# Shaping a nanobody against levodione reductase

A phenylalanine on a loop of bacterial levodione reductase marks this binding site. Acidic residues follow it along the chain, while nearby helices offer a patch of methionine, valine and leucine.

Target sequence: MKIDFTGKVALITGAGSGMGLATAEAFLDAGASVVLSGNNYESIKEQADRLSAKGKTLALKCDVSNEQEVKALIENTVKEFGRIDAAYNNAGIMPPFAEIAEADTEDFISVHDVNLKGVWLCVKYQVQQMLKQGSGTIVNCASMGAIDGVAGRTIYCSTKHGVVGITKSAALEYASKGIRINAVCPGVIDTPMVSTMLTGEADVLNALINQVPIKRLGRADEIAQAVLWLSSEASSFVVGHSLVVDGGITIQ

Starting nanobody: QVQLVESGGALVQPGGSLRLSCAASGRTSNIYGTRWYRQAPGKEREWVAYINSKGSTILYEDSVKGRFTISRDDARNTVYLQMNSLKPEDTAVYYCAAKVDYGLIGKTYWGQGTQVTVSS

Co-folded model of the target and the binder:
Amino acid sequence: MKIDFTGKVALITGAGSGMGLATAEAFLDAGASVVLSGNNYESIKEQADRLSAKGKTLALKCDVSNEQEVKALIENTVKEFGRIDAAYNNAGIMPPFAEIAEADTEDFISVHDVNLKGVWLCVKYQVQQMLKQGSGTIVNCASMGAIDGVAGRTIYCSTKHGVVGITKSAALEYASKGIRINAVCPGVIDTPMVSTMLTGEADVLNALINQVPIKRLGRADEIAQAVLWLSSEASSFVVGHSLVVDGGITIQ
Amino acid sequence: QVQLVESGGALVQPGGSLRLSCAASGRTSNIYGTRWYRQAPGKEREWVAYINSKGSTILYEDSVKGRFTISRDDARNTVYLQMNSLKPEDTAVYYCAAKVDYGLIGKTYWGQGTQVTVSS
């Protein structure tokens, strides 16, 4: 069953690669106009130009940790397309692996600014626009680390648990006003960063795969389809939900 | 993969000094921390000192504080352990271990060790 976004506008952060890029492509395949946003303008411009064969695209530079840049992102999206129907807040970073006693406080600060403050800022300005429209959907990218703890990942997991908190609280405020806010919680997804990191490390890769009940890494398009569903009328009764897409890793 | 080679172990008299080196090769860019351990004959391996990849967190086991100093030289991919005021109880094989970040999991790589003997 194909979800239809003809005439709709989708805004994606962290859209230069991985799950963000796959989701941008999935919205275009569904008929949407798409704004691709990221911190590296050249990277997102390249992808927006490549994807313009599928539909209308716009590349906008935005560091989501910067409030003025987030405000400008929303304003410029509306200037180009007149509205925002769906948003996917996917921008995020991963600090180095570290036990809490050995972790660097500067990594706490920088990851918090992107993964938590950045999502909060995006939701703030997306909701301000969607209130003017009387409609809209927001999907926040959390993680399996928003559900379970992961040893060595206290900084990352705290931000992703916080994203679920933002999702629930904001969803309650605006559900009666035609705005639905949900989260997706990906497991381990095969992206260029993951495949590059694990090249030549077959024992590490096999150990990781063996932890996942489905016995493989997820694909970015599998997350993208969950985001499309949460952004569509097919999920109209889903409010403040954290949808886990992880191949079973968190239910063990 | 990461390979670690320790060097600098020797026989020294009590009160003497040594500097151990832990040279890393291979895919060293993902090392997020390096530790020194030691293992005396008939005993379990014990932690001695730690330095993270930024050099912003440095930790010591209590019995070596003030006598040992861990440091790093990023240009040579080498971590050092300067050992001063050596005592017979410091006699051990000294190992370095590098912790490497693979995303959701970490892996520890070990060197083969270097012998330090403090003999009265």

All structures here are models, and each effect on binding is predicted from them rather than measured. Numbering runs sequentially along each chain, not by an antibody scheme. Each variant is made from the baseline, the best design so far, and compared with it.

At the start, the nanobody's Y32 in CDR1 and D101 in CDR3 lie against that phenylalanine, target F97. Binder R35, K54, K99 and K107 form salt bridges with target acids, and binder Y102, L104 and I105 meet the hydrophobic patch.

## 1. L104Y and G106A

The CDR3 edits L104Y and G106A leave predicted binding about the same. Alanine adds a methyl group and rests on target F97, which glycine only grazed. The tyrosine keeps leucine's contact with target V188 but loses M144, so the changes may offset each other. The baseline stays.

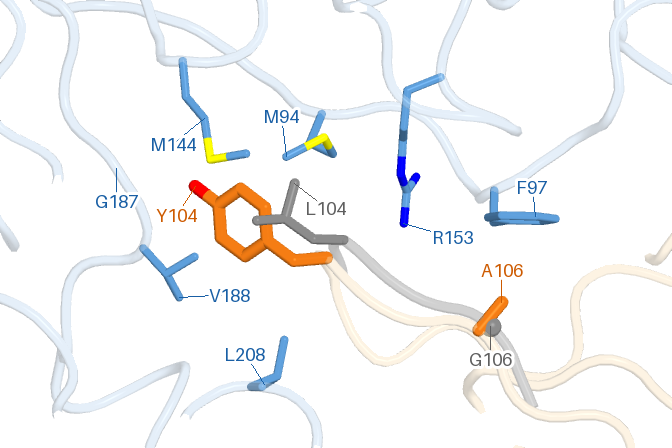
L104Y and G106A near target F97, M144 and V188, with old side chains gray, new ones orange and target residues blue. Here and below, any dashes link polar atoms that lie close in one sampled model; some don't hold up in repeat predictions, and the text doesn't count them.

## 2. R27H and D101N

Combining R27H in CDR1 with D101N in CDR3 makes no appreciable predicted difference, and neither is kept. Histidine gives up arginine's hydrogen bonds to the target backbone at T196, M197 and T199. Asparagine stays against target F97 but loses the bond to its backbone, and the salt bridge with target R153 becomes a hydrogen bond. The contacts do not explain why this costs so little.

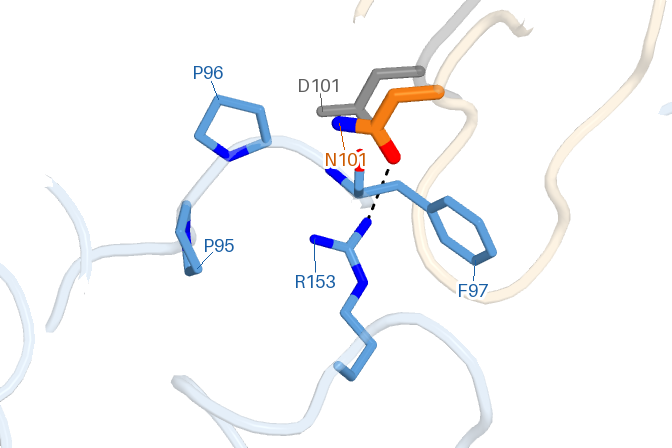
D101N beside target F97 and R153.

## 3. G103T and I105L

With G103T and I105L in CDR3, the modelled interface holds level, and the baseline stands. Position 103 bonds to target R153 through its backbone, which threonine can do as well as glycine. Leucine trades isoleucine's packing against target V204 for glancing contacts across the surrounding surface.

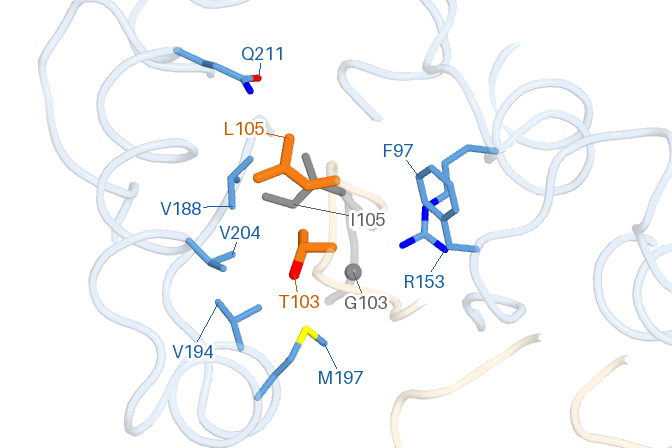
G103T and I105L with target F97, R153 and V204.

## 4. Y32M and K54Y

Y32M in CDR1 and K54Y in CDR2 bring a predicted loss and are dropped. The variant cannot be placed reliably, so its contacts are unknown. It removes both the ring that lay against target F97 and A98 and the charge that paired with target D104 and D107. Either could matter.

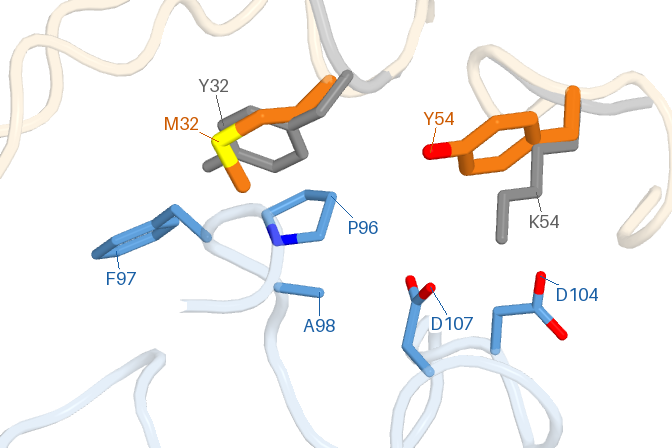
Y32M and K54Y laid onto the earlier design's pose, near target F97, D104 and D107.

## 5. Y50R and S56N

The CDR2 pair Y50R and S56N is predicted to be neutral. Arginine keeps tyrosine's packing against target E102 and adds salt bridges to E99 and E102. Asparagine hydrogen-bonds to target D104, which serine hardly reached, while binder Y102 loses target M197. New polar contacts may only repay the cost of shedding water. Neither edit goes forward.

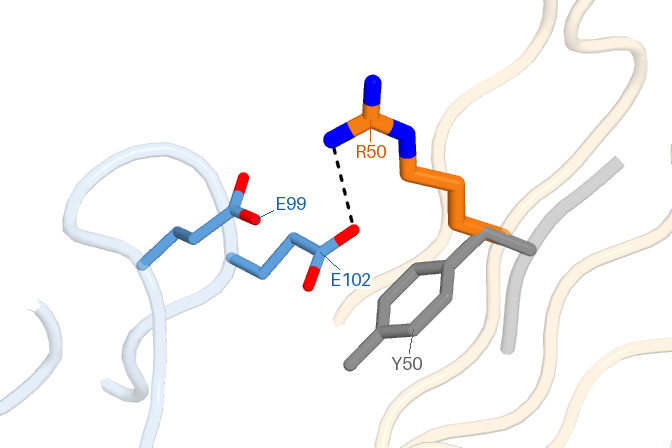
Y50R beside target E99 and E102.

## 6. Y102I and G106N

Under Y102I and G106N, both in CDR3, the modelled interface deteriorates, so the baseline remains. The tyrosine had lain against target M197, L198, E201 and V204 and hydrogen-bonded to E201. Its removal may hurt, or asparagine may crowd target F97 where glycine fitted, but there is no dependable pose to check.

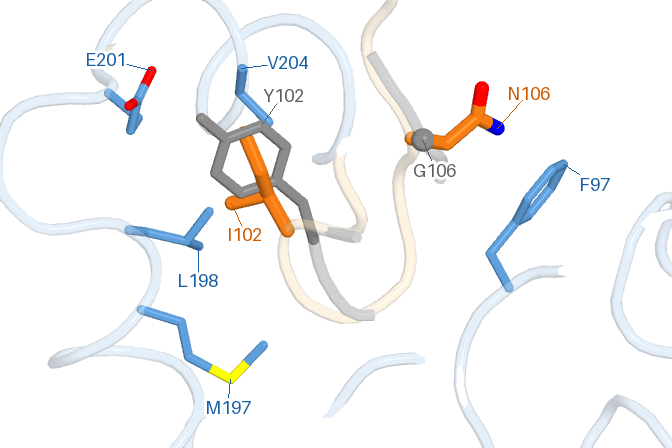
Y102I and G106N with target F97, L198, E201 and V204.

## 7. S56R and Y102I

S56R in CDR2 together with Y102I yields no clear predicted change and is not retained. Arginine replaces serine's faint contact with packing against target D104 and E106 and a salt bridge to D104. Isoleucine keeps only the packing against target E201 and V204, and binder R27 loses its bond to target T196. Either the arginine compensates, or G106N was the main problem in variant 6.

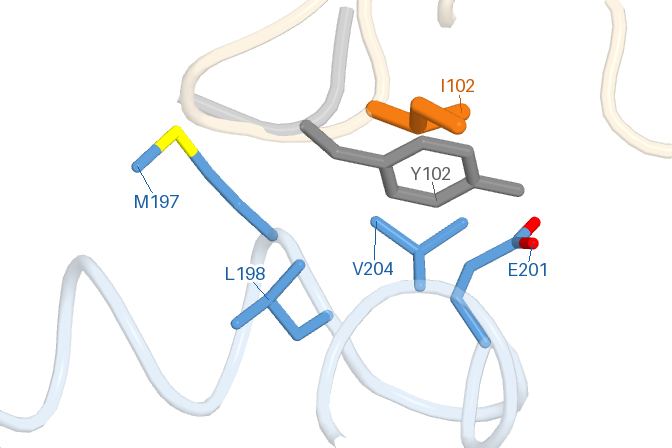
Y102I among target M197, L198, E201 and V204.

## 8. T57S and K99G

T57S in CDR2 and K99G in CDR3 produce a large predicted gain and become the new baseline. Where threonine leaned on target E102, serine hydrogen-bonds to that residue's backbone, and binder L59 now settles against E102 too. Glycine abandons lysine's salt bridge with target E99 and makes no stable contact. Binder R27 also loses target T196, and binder Y102 loses target M197.

Smaller side chains may let the nanobody sit more comfortably on the acidic loop, and glycine may free CDR3 to bend. Neither edit is tested alone, so the credit belongs to the pair.

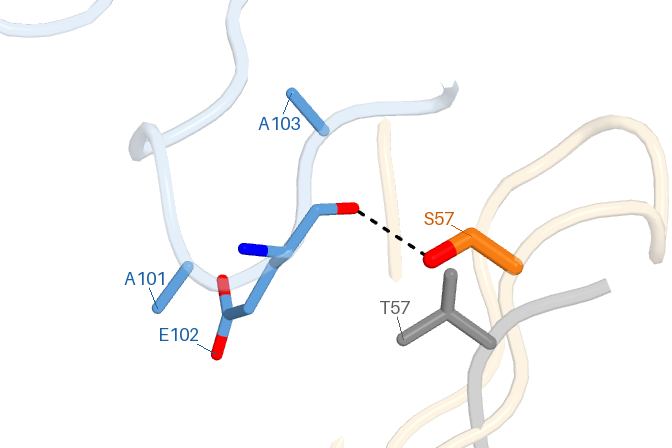
T57S beside target A101, E102 and A103.

## 9. R35H and G103R

A predicted loss follows R35H in CDR1 and G103R in CDR3, and both are discarded. Histidine reduces the salt bridge with target E102 to a hydrogen bond. The new arginine merely preserves glycine's backbone bond to target R153, while placing a positive charge near another. Either effect could outweigh binder R27 regaining target T196.

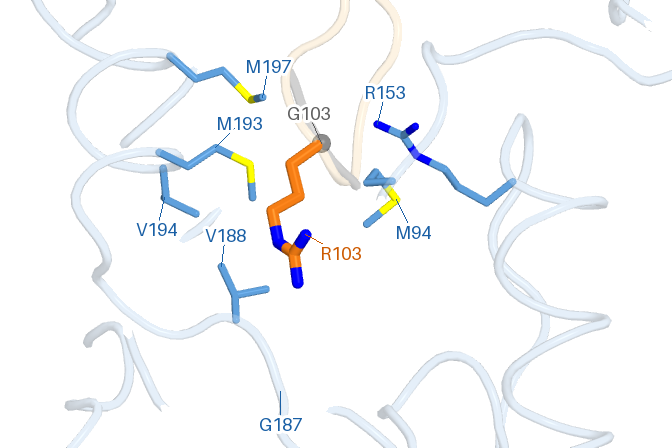
G103R near target R153, V188 and V194.

## 10. R27H and K54N

The modelled interface deteriorates with R27H and K54N, leaving the baseline in place. Binder R27 had engaged target E201 and the backbone of T199, and binder K54 had bridged target D104 and D107. Neither shorter replacement holds a lasting contact. Since R27H was tolerated in variant 2, suspicion falls on K54N, although that earlier test had a different baseline and partner edit.

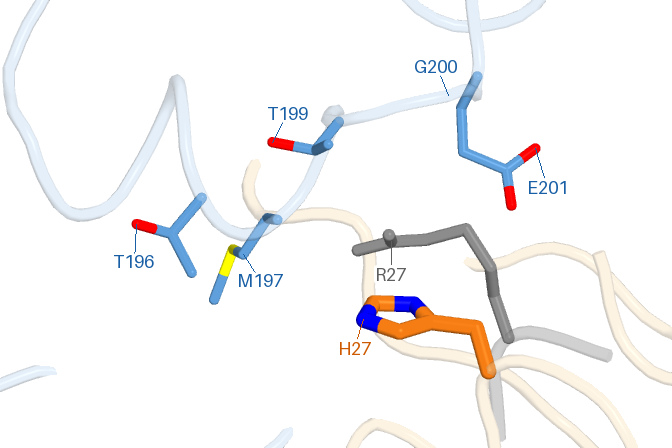
R27H near target T199, G200 and E201.

## 11. R27N and Y102V

R27N and Y102V give a predicted loss and are set aside. Asparagine only brushes target T199 and G200, without arginine's salt bridge to E201. Valine still meets target E201 and V204, but loses L198 and the hydrogen bond to E201. New contacts from binder I105 to target V204 and binder Y109 to target E201 apparently cannot make up for the shorter reach.

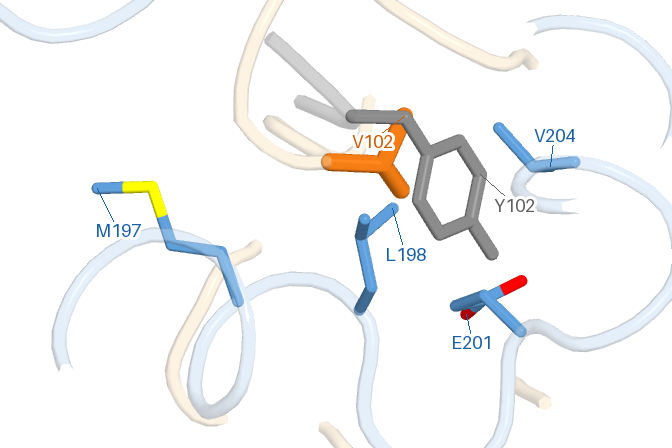
Y102V with target L198, E201 and V204.

## 12. N52K and I105M

With N52K in CDR2 and I105M in CDR3, the modelled interface deteriorates sharply, and the baseline holds. Unlike asparagine, the new lysine forms salt bridges with target D104 and D107. However, binder K54 loses those same bridges, and binder S56 loses its hydrogen bond to D104. Methionine, like isoleucine, only skims the target. The likelier cause is that K52 displaces a better arrangement.

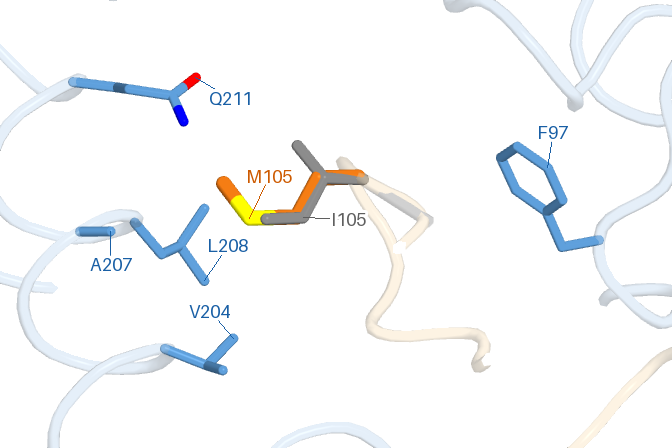
I105M near target F97, V204, A207, L208 and Q211.

## 13. Y32I and Y50H

Y32I and Y50H lead to a large predicted loss and are not adopted. The tyrosines had rested on target F97 and E102, respectively. Smaller side chains may cover those residues poorly, though the variant's placement is too uncertain to say.

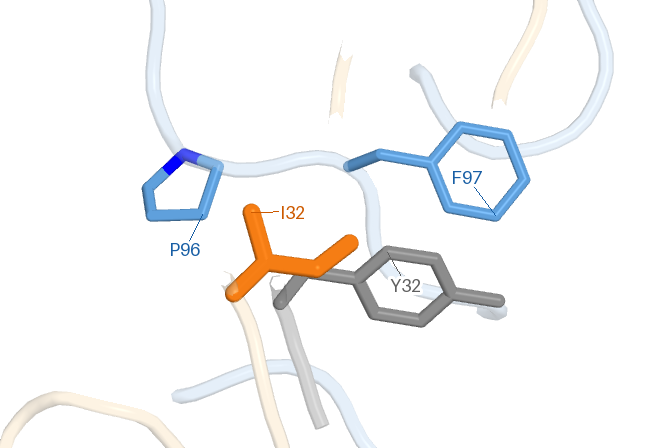
Y32I beside target P96 and F97.

## 14. Y32I and I105V

Pairing Y32I with I105V also gives a large predicted loss, so the baseline is unchanged. Isoleucine still contacts target F97, and valine turns loose contact at 105 into packing against target A207 and L208. Binder Y102 and K107 gain contacts, while binder L59 leaves target E102. These contacts do not readily explain the result, but the edit shared with variant 13 suggests that the ring at 32 matters.

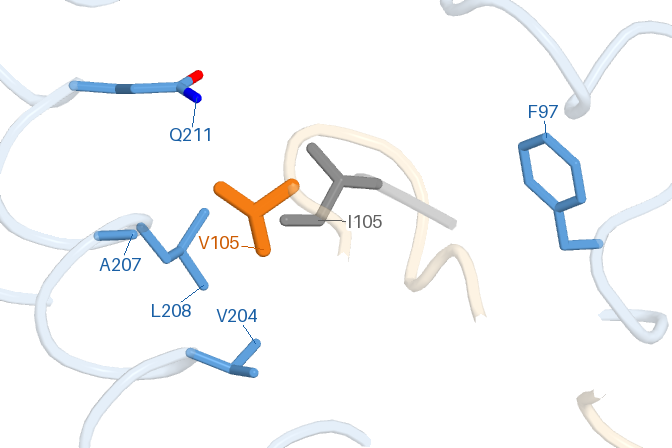
I105V near target V204, A207 and L208.

## 15. N30I and N52Y

For N30I in CDR1 and N52Y in CDR2, the predicted loss is large, and both are rejected. Isoleucine forfeits asparagine's hydrogen bond to the backbone of target M197. Tyrosine covers target P96, D104 and D107 and bonds to D107, and binder R27 and I105 gain contacts. Yet binder K54 and S56 lose their acidic partners, as in variant 12, suggesting that bulk at 52 disrupts its neighbours.

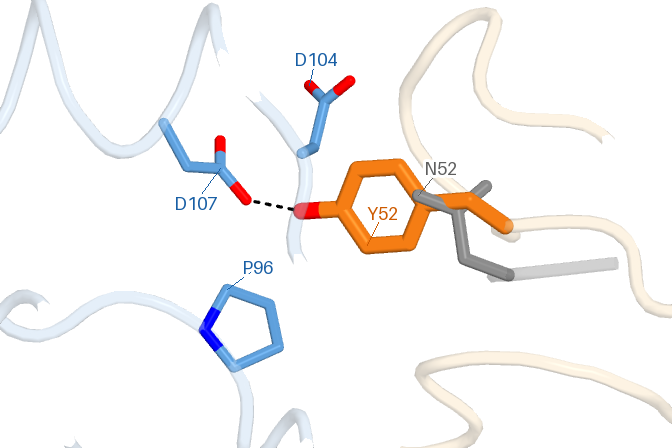
N52Y with target P96, D104 and D107.

## 16. L104Y and G106A

On the current baseline, L104Y and G106A deliver a predicted gain and are carried forward. Tyrosine retains leucine's contacts with target M144, V188 and L208 and exchanges V150 for V194. Alanine again rests against target F97, and binder R27 recovers its bond to target T196.

The same pair was neutral in variant 1, where the tyrosine missed target M144. T57S and K99G may have repositioned CDR3 so that the ring fits, which shows why an edit can deserve another test once the baseline changes.

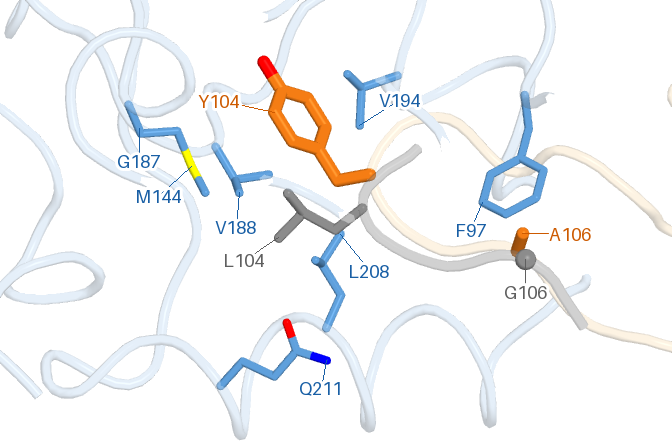
L104Y and G106A among target F97, M144, V188, V194 and L208.

## 17. Y32D and L59E

Y32D in CDR1 and L59E in CDR2 make the modelled interface deteriorate greatly, and neither is kept. No trustworthy pose emerges. The old side chains lay against target F97 and E102, and carboxylates would plausibly sacrifice that packing while being repelled by the acidic loop.

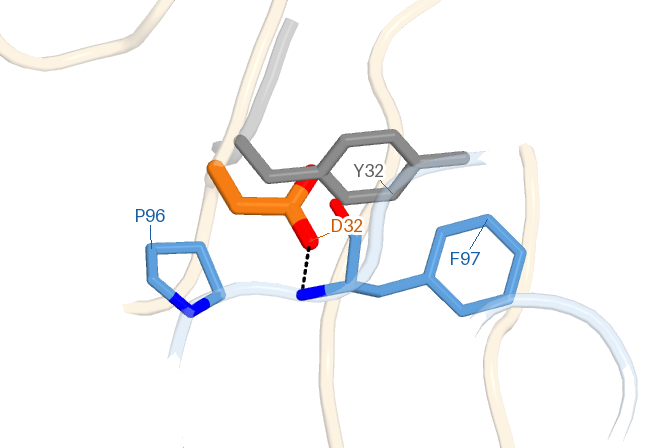
Y32D beside target P96 and F97.

## What this target wants

The best design is variant 16, carrying T57S, K99G, L104Y and G106A. It shows a large predicted gain over the start, with moderate confidence in its modelled interface.

Final nanobody: QVQLVESGGALVQPGGSLRLSCAASGRTSNIYGTRWYRQAPGKEREWVAYINSKGSSILYEDSVKGRFTISRDDARNTVYLQMNSLKPEDTAVYYCAAGVDYGYIAKTYWGQGTQVTVSS

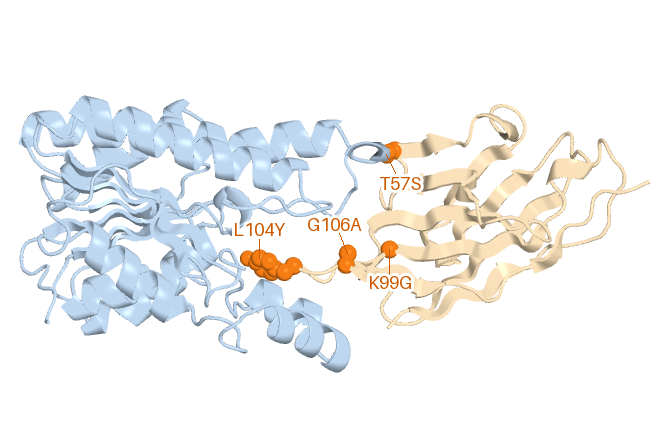
The final complex, with the target pale blue, the binder pale orange and side chains that differ from the start as orange spheres.

Because every variant combines edits, preferences at single positions are inferences. Around target F97, the predictions favor binder Y32 and a small alanine at 106, alongside D101. On the hydrophobic patch they favor tyrosine at 104, once S57 and G99 are present, with binder Y102 and R27 reaching the target's T196 to V204 stretch.

Along the acidic loop, they favor positive side chains at binder 35 and 54, facing target E102 and the D104 and D107 pair, with binder S57 and L59 close against E102. The small serine at 57 and glycine at 99 are preferred together, even at the cost of a salt bridge.

The predictions argue against replacing binder Y32 or K54, enlarging N52, or bringing acids toward the acidic loop. Above all, they disfavor new contacts that come at the expense of those binder K54 already makes.